# Side-chain choices in a minibinder for a MerR family regulator

The target is a MerR family transcriptional regulator from the Terrabacteria group.

Target sequence: MYKIGEFSILAKTTIKTLRYYEKEKLLIPYFIDKESGYRYYETNQLVDLAKIISLRQIGLSINEIKQILINENDYNNILKSRKQNIEQELNLCKNQLTKINYILEGKVMNYEVITKELPEYTIYYKEARIKDFSEIIGFILSSGEECEKLNPDIKCISPDYCYINYLDEEFKKDNMLIRYAQAVEKEGISNETIKFKKLKPVNAVCIYSKGSYENLPNAYSFIMKYIEENNYEIIESPRERYIDGMWNKDSEEEWLTEIQVPVRKKN

Starting binder sequence: MEEVKRLIDKYEELTGEKFTARVLRLMLKRAETEEGKELLKKVVKSFIRHYEKNGQPSGQIPYVIQALEKKFS

Predicted starting complex, target first:
Amino acid sequence: MYKIGEFSILAKTTIKTLRYYEKEKLLIPYFIDKESGYRYYETNQLVDLAKIISLRQIGLSINEIKQILINENDYNNILKSRKQNIEQELNLCKNQLTKINYILEGKVMNYEVITKELPEYTIYYKEARIKDFSEIIGFILSSGEECEKLNPDIKCISPDYCYINYLDEEFKKDNMLIRYAQAVEKEGISNETIKFKKLKPVNAVCIYSKGSYENLPNAYSFIMKYIEENNYEIIESPRERYIDGMWNKDSEEEWLTEIQVPVRKKN
Amino acid sequence: MEEVKRLIDKYEELTGEKFTARVLRLMLKRAETEEGKELLKKVVKSFIRHYEKNGQPSGQIPYVIQALEKKFS
């Protein structure tokens, strides 16, 4: 048996720490002399202490360690919860660093980045090379009209989900290749121009840009930097969705645009 | 012009939704030309038909309205 001083040397742990663990009932002396009040530890308690120290080093609380010592069935669940908390903290730090770098470049912070899994959708879509801006209204309207003629019984989902993709490999201000996509309740009949597709669930990095559409290039710059810094790979064209704007909000401050970028984590 | 206004009134009555004052001014200004008038009649009719089928505003509205505004910028 070892007095507390001898045990502290062998364990490479301060007497103050050993008394704290006794107070918290994590590691109790094997024997306390009733007359002197002196504490004695056994050799096998070095193993118990090493376990406690190891769990403390990975950031478990005193109460979490107690719970493990009382019920070993909780061990895996507590460790999984700690792992998830660490992963969340890591993501938070990455987001903060990206925002700091953005500020240091002199850009305005009008965005929030969210990682989420996009659900399965059944869509109809139409792709076309649009000569110029004057054709985009007709293209969008005809997409819905053509689908309705072929599929009069097919309804859009509720709540609504639709978007535009820009499919060119480089930026263009005219002769753009555009896809309009609209989520529907079921797959219908395709023709030469209107196609149906089932979109599988996919992880996406999403950004919300609040305010004027003049902020959208900065939002794209921000999200692409975020994707690169967090070791994501882009696997599909971004989905542009206008949530609120001049049609339903009088103030530009309340305008809201979502850009959803399907990604996968790089190895 | 009166045809466009009538269609807009029909849409707002059907849906219970109002276009913002900014959109109304945009639409009416666009309707001052014959080309714009025909386009807007087509647009608003499309929004009406969509609501009649789906019971909700068209998801195309944001894209169409943005395109109308960009045409004038």

All structures and binding effects here come from computation, not experiment.

## R30->F and Q60->E

What happens when the binder takes R30->F in helix 2 and Q60->E in helix 4?

Result: A predicted gain, and this mutant becomes the working design. R30 has no steady partner, whereas F30 grazes target I137, a suitably nonpolar neighbor. E60 still lies against target I140 and Y180, but its hydrogen bond moves from the backbone of I140 to that of G144. Either replacement could be responsible.

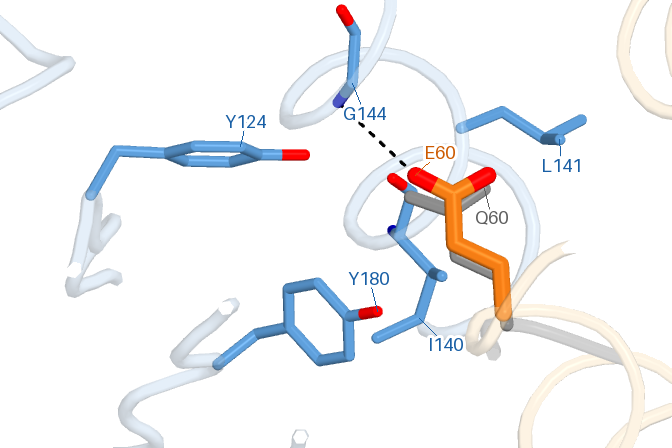
Q60->E near target I140, G144 and Y180, with the old side chain gray, the new one orange and target residues blue. Throughout, dashed lines are the polar contacts of just the one model drawn; the description keeps to bonds found in a majority of the models.

## G59->Y and I65->S

How does the binder fare with G59->Y in the loop before helix 4 and I65->S within that helix?

Result: The mutant is far inferior by the score. Y59 reaches target Y124, C156, C162, Y180 and Q182, but gives up glycine's backbone hydrogen bond to target D160. Binder E60 and Y63 lose hydrogen bonds too, suggesting that the ring displaces its neighbors. S65 still meets target M246 and W247, with less nonpolar surface to offer.

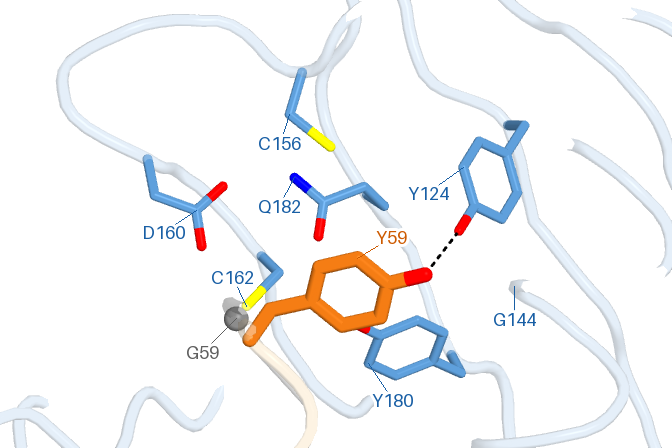
G59->Y among target Y124, C156, D160, C162, Y180 and Q182.

## L39->H, P62->L and Y63->V

What follows from L39->H in helix 3 together with P62->L and Y63->V in helix 4?

Result: A large predicted loss, with no reliable placement of the binder. In the working design, L39 covers target I137 and P62 meets target W247, while Y63 nestles among target I140, Y163, I164, Y180 and Y242. Valine has neither tyrosine's reach nor its hydrogen-bonding hydroxyl, a plausible cause, though all three replacements may contribute.

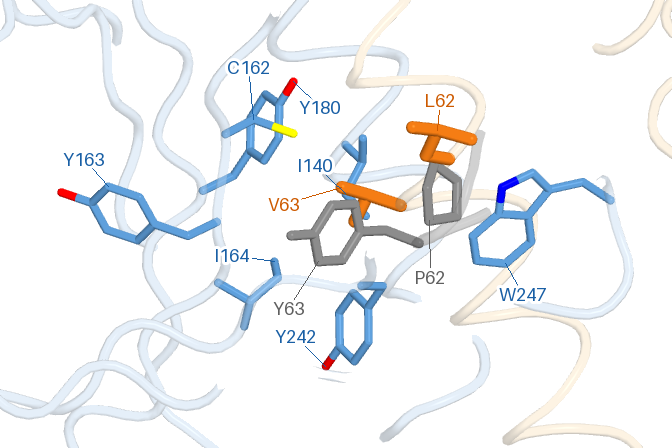
Y63->V and P62->L beside target I140, Y163, I164, Y242 and W247.

## V43->F, Q56->L and E69->Y

Suppose helix 3 takes V43->F, the following loop Q56->L, and helix 4 E69->Y: what then?

Result: This mutant is expected to be a much weaker binder. Its position is uncertain, so only the old contacts offer clues. Leucine cannot make Q56's hydrogen bonds to target I157 and S158, and the new rings may crowd the spots where V43 meets target L141 and E69 meets target M246.

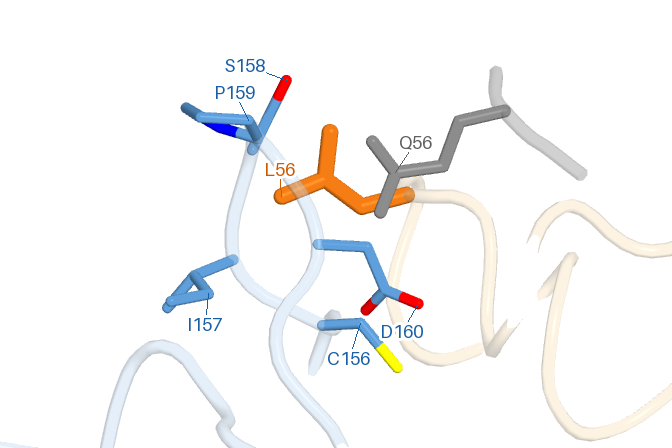
Q56->L near target I157, S158 and D160, with the mutant laid onto the earlier design's pose.

## L26->K and S46->E

What do two new charges do, L26->K in helix 2 and S46->E in helix 3?

Result: They bring a predicted loss. K26 gives up leucine's faint contact with target M246, while E46 presses on target L141, which serine only skims. A carboxylate beside leucine may be costly. Binder R49 gains a salt bridge to target E148, but nonpolar contacts with target I136, I140 and W247 slip.

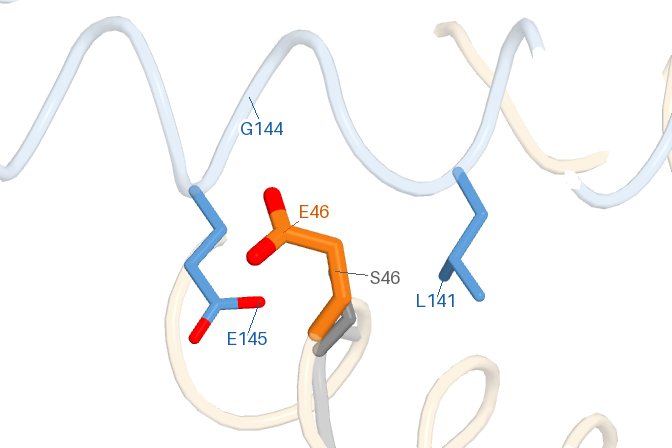
S46->E beside target L141, G144 and E145.

## K42->R and K70->N

How do K42->R in helix 3 and K70->N in helix 4 compare with the two lysines?

Result: By the score, the mutant is inferior. K42 scarcely reaches target E145; R42 forms a salt bridge with it and leans on target L141. However, N70 largely lets go of target F133, and binder E60 loses its contacts with target G144 and Y180. These losses may outweigh the bridge, but neither replacement is tested alone.

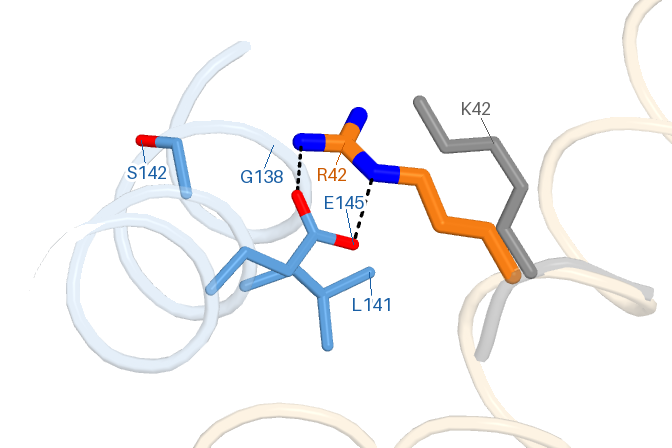
K42->R near target L141 and E145.

## T20->V and K70->G

Where do T20->V, in the loop before helix 2, and K70->G in helix 4 leave the binder?

Result: Predicted binding is about unchanged, and the working design stays. V20 loses threonine's hydrogen bond to the target M246 backbone, and G70 leaves target F133. Binder F19 settles against target W247, N248 and K249, perhaps compensating. Lysine at binder position 70 thus appears dispensable, at least in this pairing.

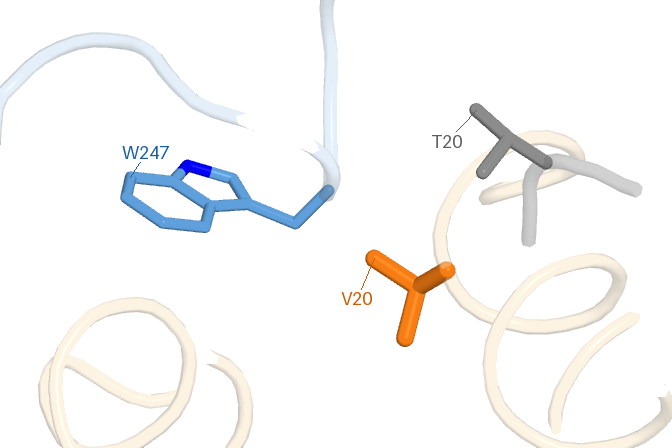
T20->V beside target W247, with the old binder laid onto the new pose.

## V23->A and Q66->R

What comes of pairing V23->A in helix 2 with Q66->R in helix 4?

Result: The mutant is superior by the score and becomes the working design. A23 eases away from target M246 and W247. R66, like glutamine, rests against target Y213 and Y242, but hydrogen-bonds to Y242 instead of Y213. Binder T20 gains a backbone hydrogen bond with target W247, and binder F30 closes on target I137, so the pair may let the whole binder seat better.

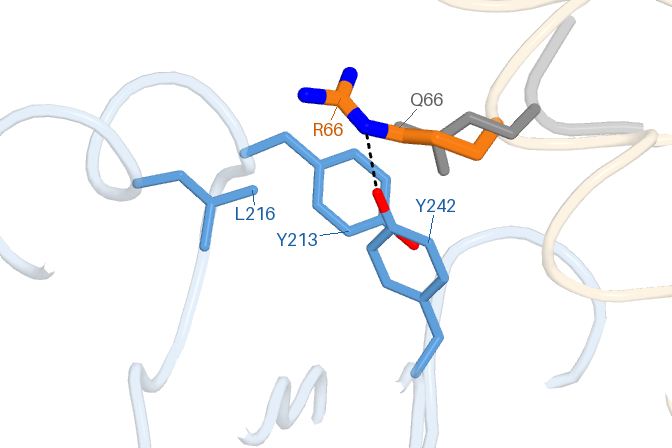
Q66->R among target Y213, L216 and Y242.

## K42->R, H50->S and V64->I

What if K42->R and H50->S in helix 3 accompany V64->I in helix 4?

Result: A stronger binder is expected, and all three replacements are carried forward. R42 again lies on target L141 and pairs with target E145. S50 drops histidine's contact with target C156, and the longer I64 meets target I140 where valine meets I137. A better nonpolar fit may help. Since K42->R also appears in an inferior mutant, its salt bridge is no guarantee of improvement.

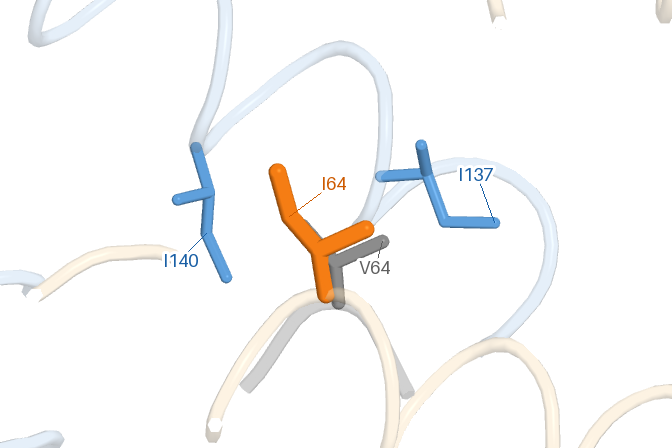
V64->I beside target I137 and I140.

## R42->K and V43->E

How does the binder respond to the adjacent helix 3 replacements R42->K and V43->E?

Result: A loss is predicted. K42 keeps the salt bridge to target E145 but leaves target L141. E43 stays against L141, putting a charge where valine offers hydrocarbon, which is probably unfavorable. Binder K53 also loses its salt bridge to target E148.

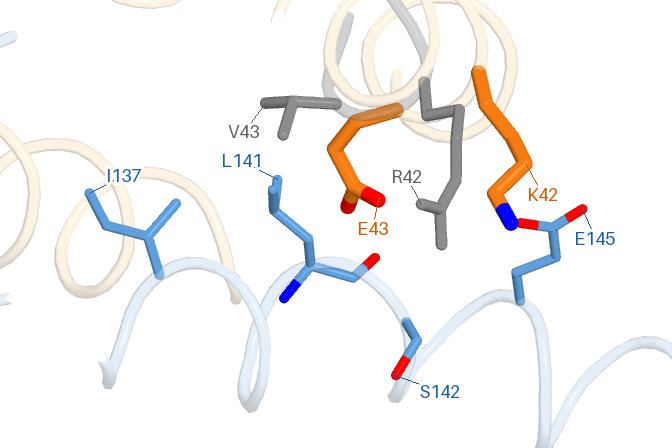
R42->K and V43->E near target L141 and E145.

## G59->S and E60->Y

What is the effect of G59->S and E60->Y, where the loop enters helix 4?

Result: The mutant is expected to be a weaker binder. S59 keeps the backbone hydrogen bond to target D160 and adds bonds to target D160 and C162. Y60 stays on target I140 and Y180 but loses the bond to G144. Binder F30, I61 and Y63 each shed some packing, so the added bulk may disturb the wider fit.

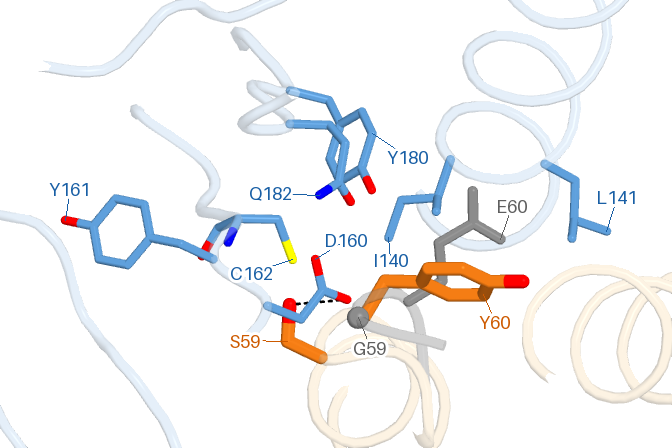
E60->Y and G59->S among target I140, D160, C162 and Y180.

## L39->I and K53->Q

Do L39->I and K53->Q, both in helix 3, shift the balance?

Result: The mutant is about level by the score and is not adopted. I39 only brushes target I137, which leucine covers. Q53 keeps hydrogen bonds to the target backbone at P152 and I154 but loses the salt bridge to target E148. Binder R49 takes over that bridge, possibly offsetting the change.

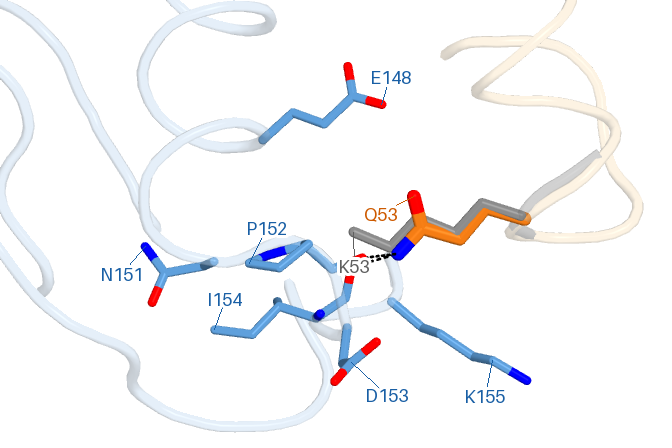
K53->Q near target E148, N151, P152 and I154.

## K18->W and P57->K

What do the loop replacements K18->W and P57->K bring?

Result: The predicted loss is large, and no dependable bound arrangement emerges. K18 only grazes target W247, as P57 does target D160, so the contacts do not explain it. Proline may hold its loop in shape, but that is conjecture.

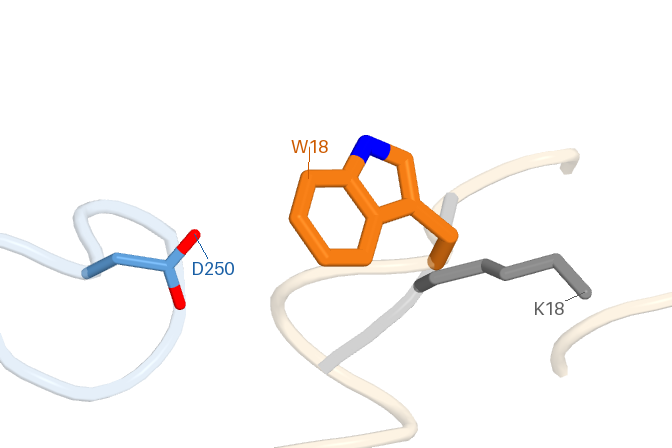
K18->W near target D250, with the mutant laid onto the earlier design's pose.

## T20->G, Y63->Q and K70->V

How does the loop replacement T20->G combine with Y63->Q and K70->V in helix 4?

Result: By the score, this mutant is far inferior. G20 retains only its backbone bond with target W247, while V70 still meets target F133. Q63 touches target I140, I164 and Y242, but loses C162, Y163, Y180 and tyrosine's hydrogen bonds to the target backbone. Both mutants lacking Y63 fare very poorly, which implicates the tyrosine without isolating it.

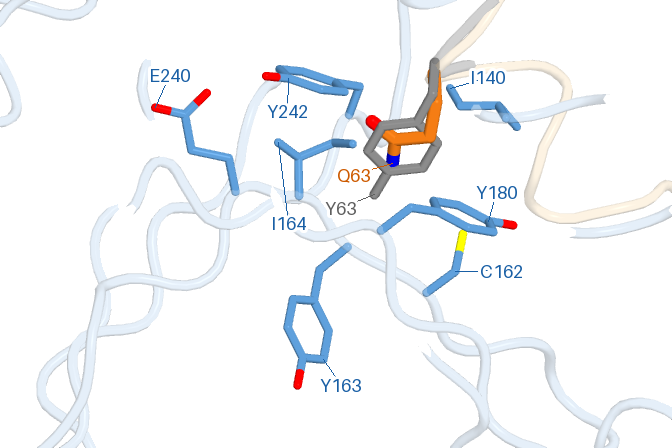
Y63->Q among target I140, C162, Y163, I164, Y180 and Y242.

## K18->P and R66->Q

What happens with K18->P in the loop and R66->Q, which restores helix 4's original glutamine?

Result: This pair gives a predicted loss. Q66 lies against target Y213 and Y242 just as arginine does. P18 has no steady partner, and nearby binder T20 loses its hydrogen bond to target M246 and cedes target N248 and K249 to binder F19. A reshaped loop, the missing arginine or both could be responsible.

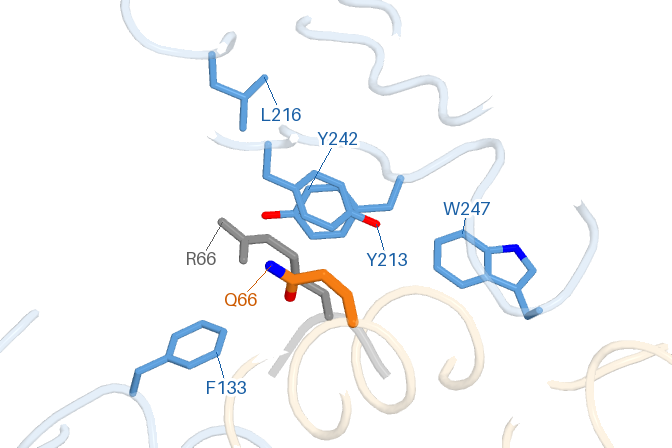
R66->Q beside target Y213, L216 and Y242.

## R22->I and I64->Y

How do R22->I in helix 2 and I64->Y in helix 4 turn out?

Result: A weaker binder is expected. I22 forfeits arginine's salt bridge to target E252 and most of its contact with target M246 and W255. Y64 spreads from target I140 onto I137 and L141, hydrogen-bonding to the L141 backbone, but binder E60 loses its bond to target G144. The new contacts apparently fail to repay those lost.

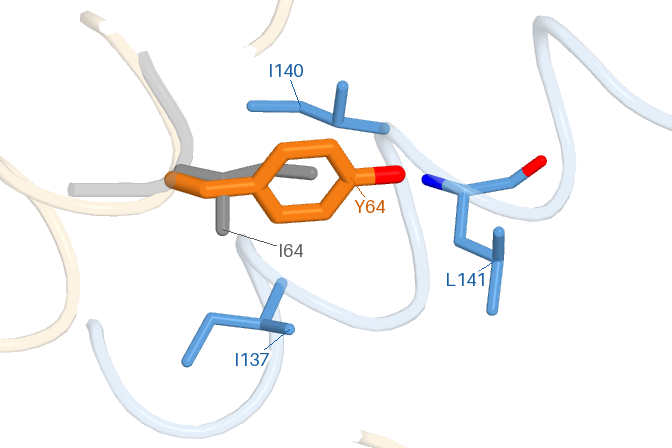
I64->Y against target I137, I140 and L141.

## What this target wants from a binder

The best design overall carries V23->A, R30->F, K42->R, H50->S, Q60->E, V64->I and Q66->R. It is far superior to the start by the score, and its interface is predicted with confidence.

Final binder sequence: MEEVKRLIDKYEELTGEKFTARALRLMLKFAETEEGKELLKRVVKSFIRSYEKNGQPSGEIPYIIRALEKKFS

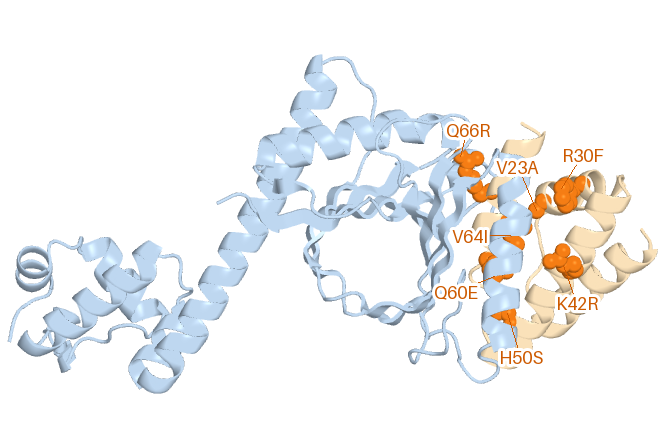
The whole final complex, with the target pale blue, the binder pale orange and side chains that differ from the start as orange spheres.

The predictions favor an interface built around binder helix 4. Tyrosine at 63 fills the site lined by target I140, Y163, I164, Y180 and Y242. Nonpolar I61, P62 and I65 cover target W247, and the long R66 lies along target Y213 and Y242. Binder F30, L39, V43, I64, A67 and L68 give target I137, I140 and L141 hydrophobic partners.

Around this core, they favor polar side chains matched to the target: binder R22, R42 and K53 opposite target E252, E145 and E148, and binder T20, N54, Q56 and E60 hydrogen-bonding to the target backbone. Binder positions 20, 39, 53 and 70 tolerate some replacements, seemingly when other residues compensate.

They disfavor replacing binder Y63, altering P57 or G59 in its loop, and setting glutamate against target L141. Because the replacements come in groups, each preference is an inference. Across the mutants, extra contacts at one position often fail to bring a predicted gain when established ones loosen elsewhere.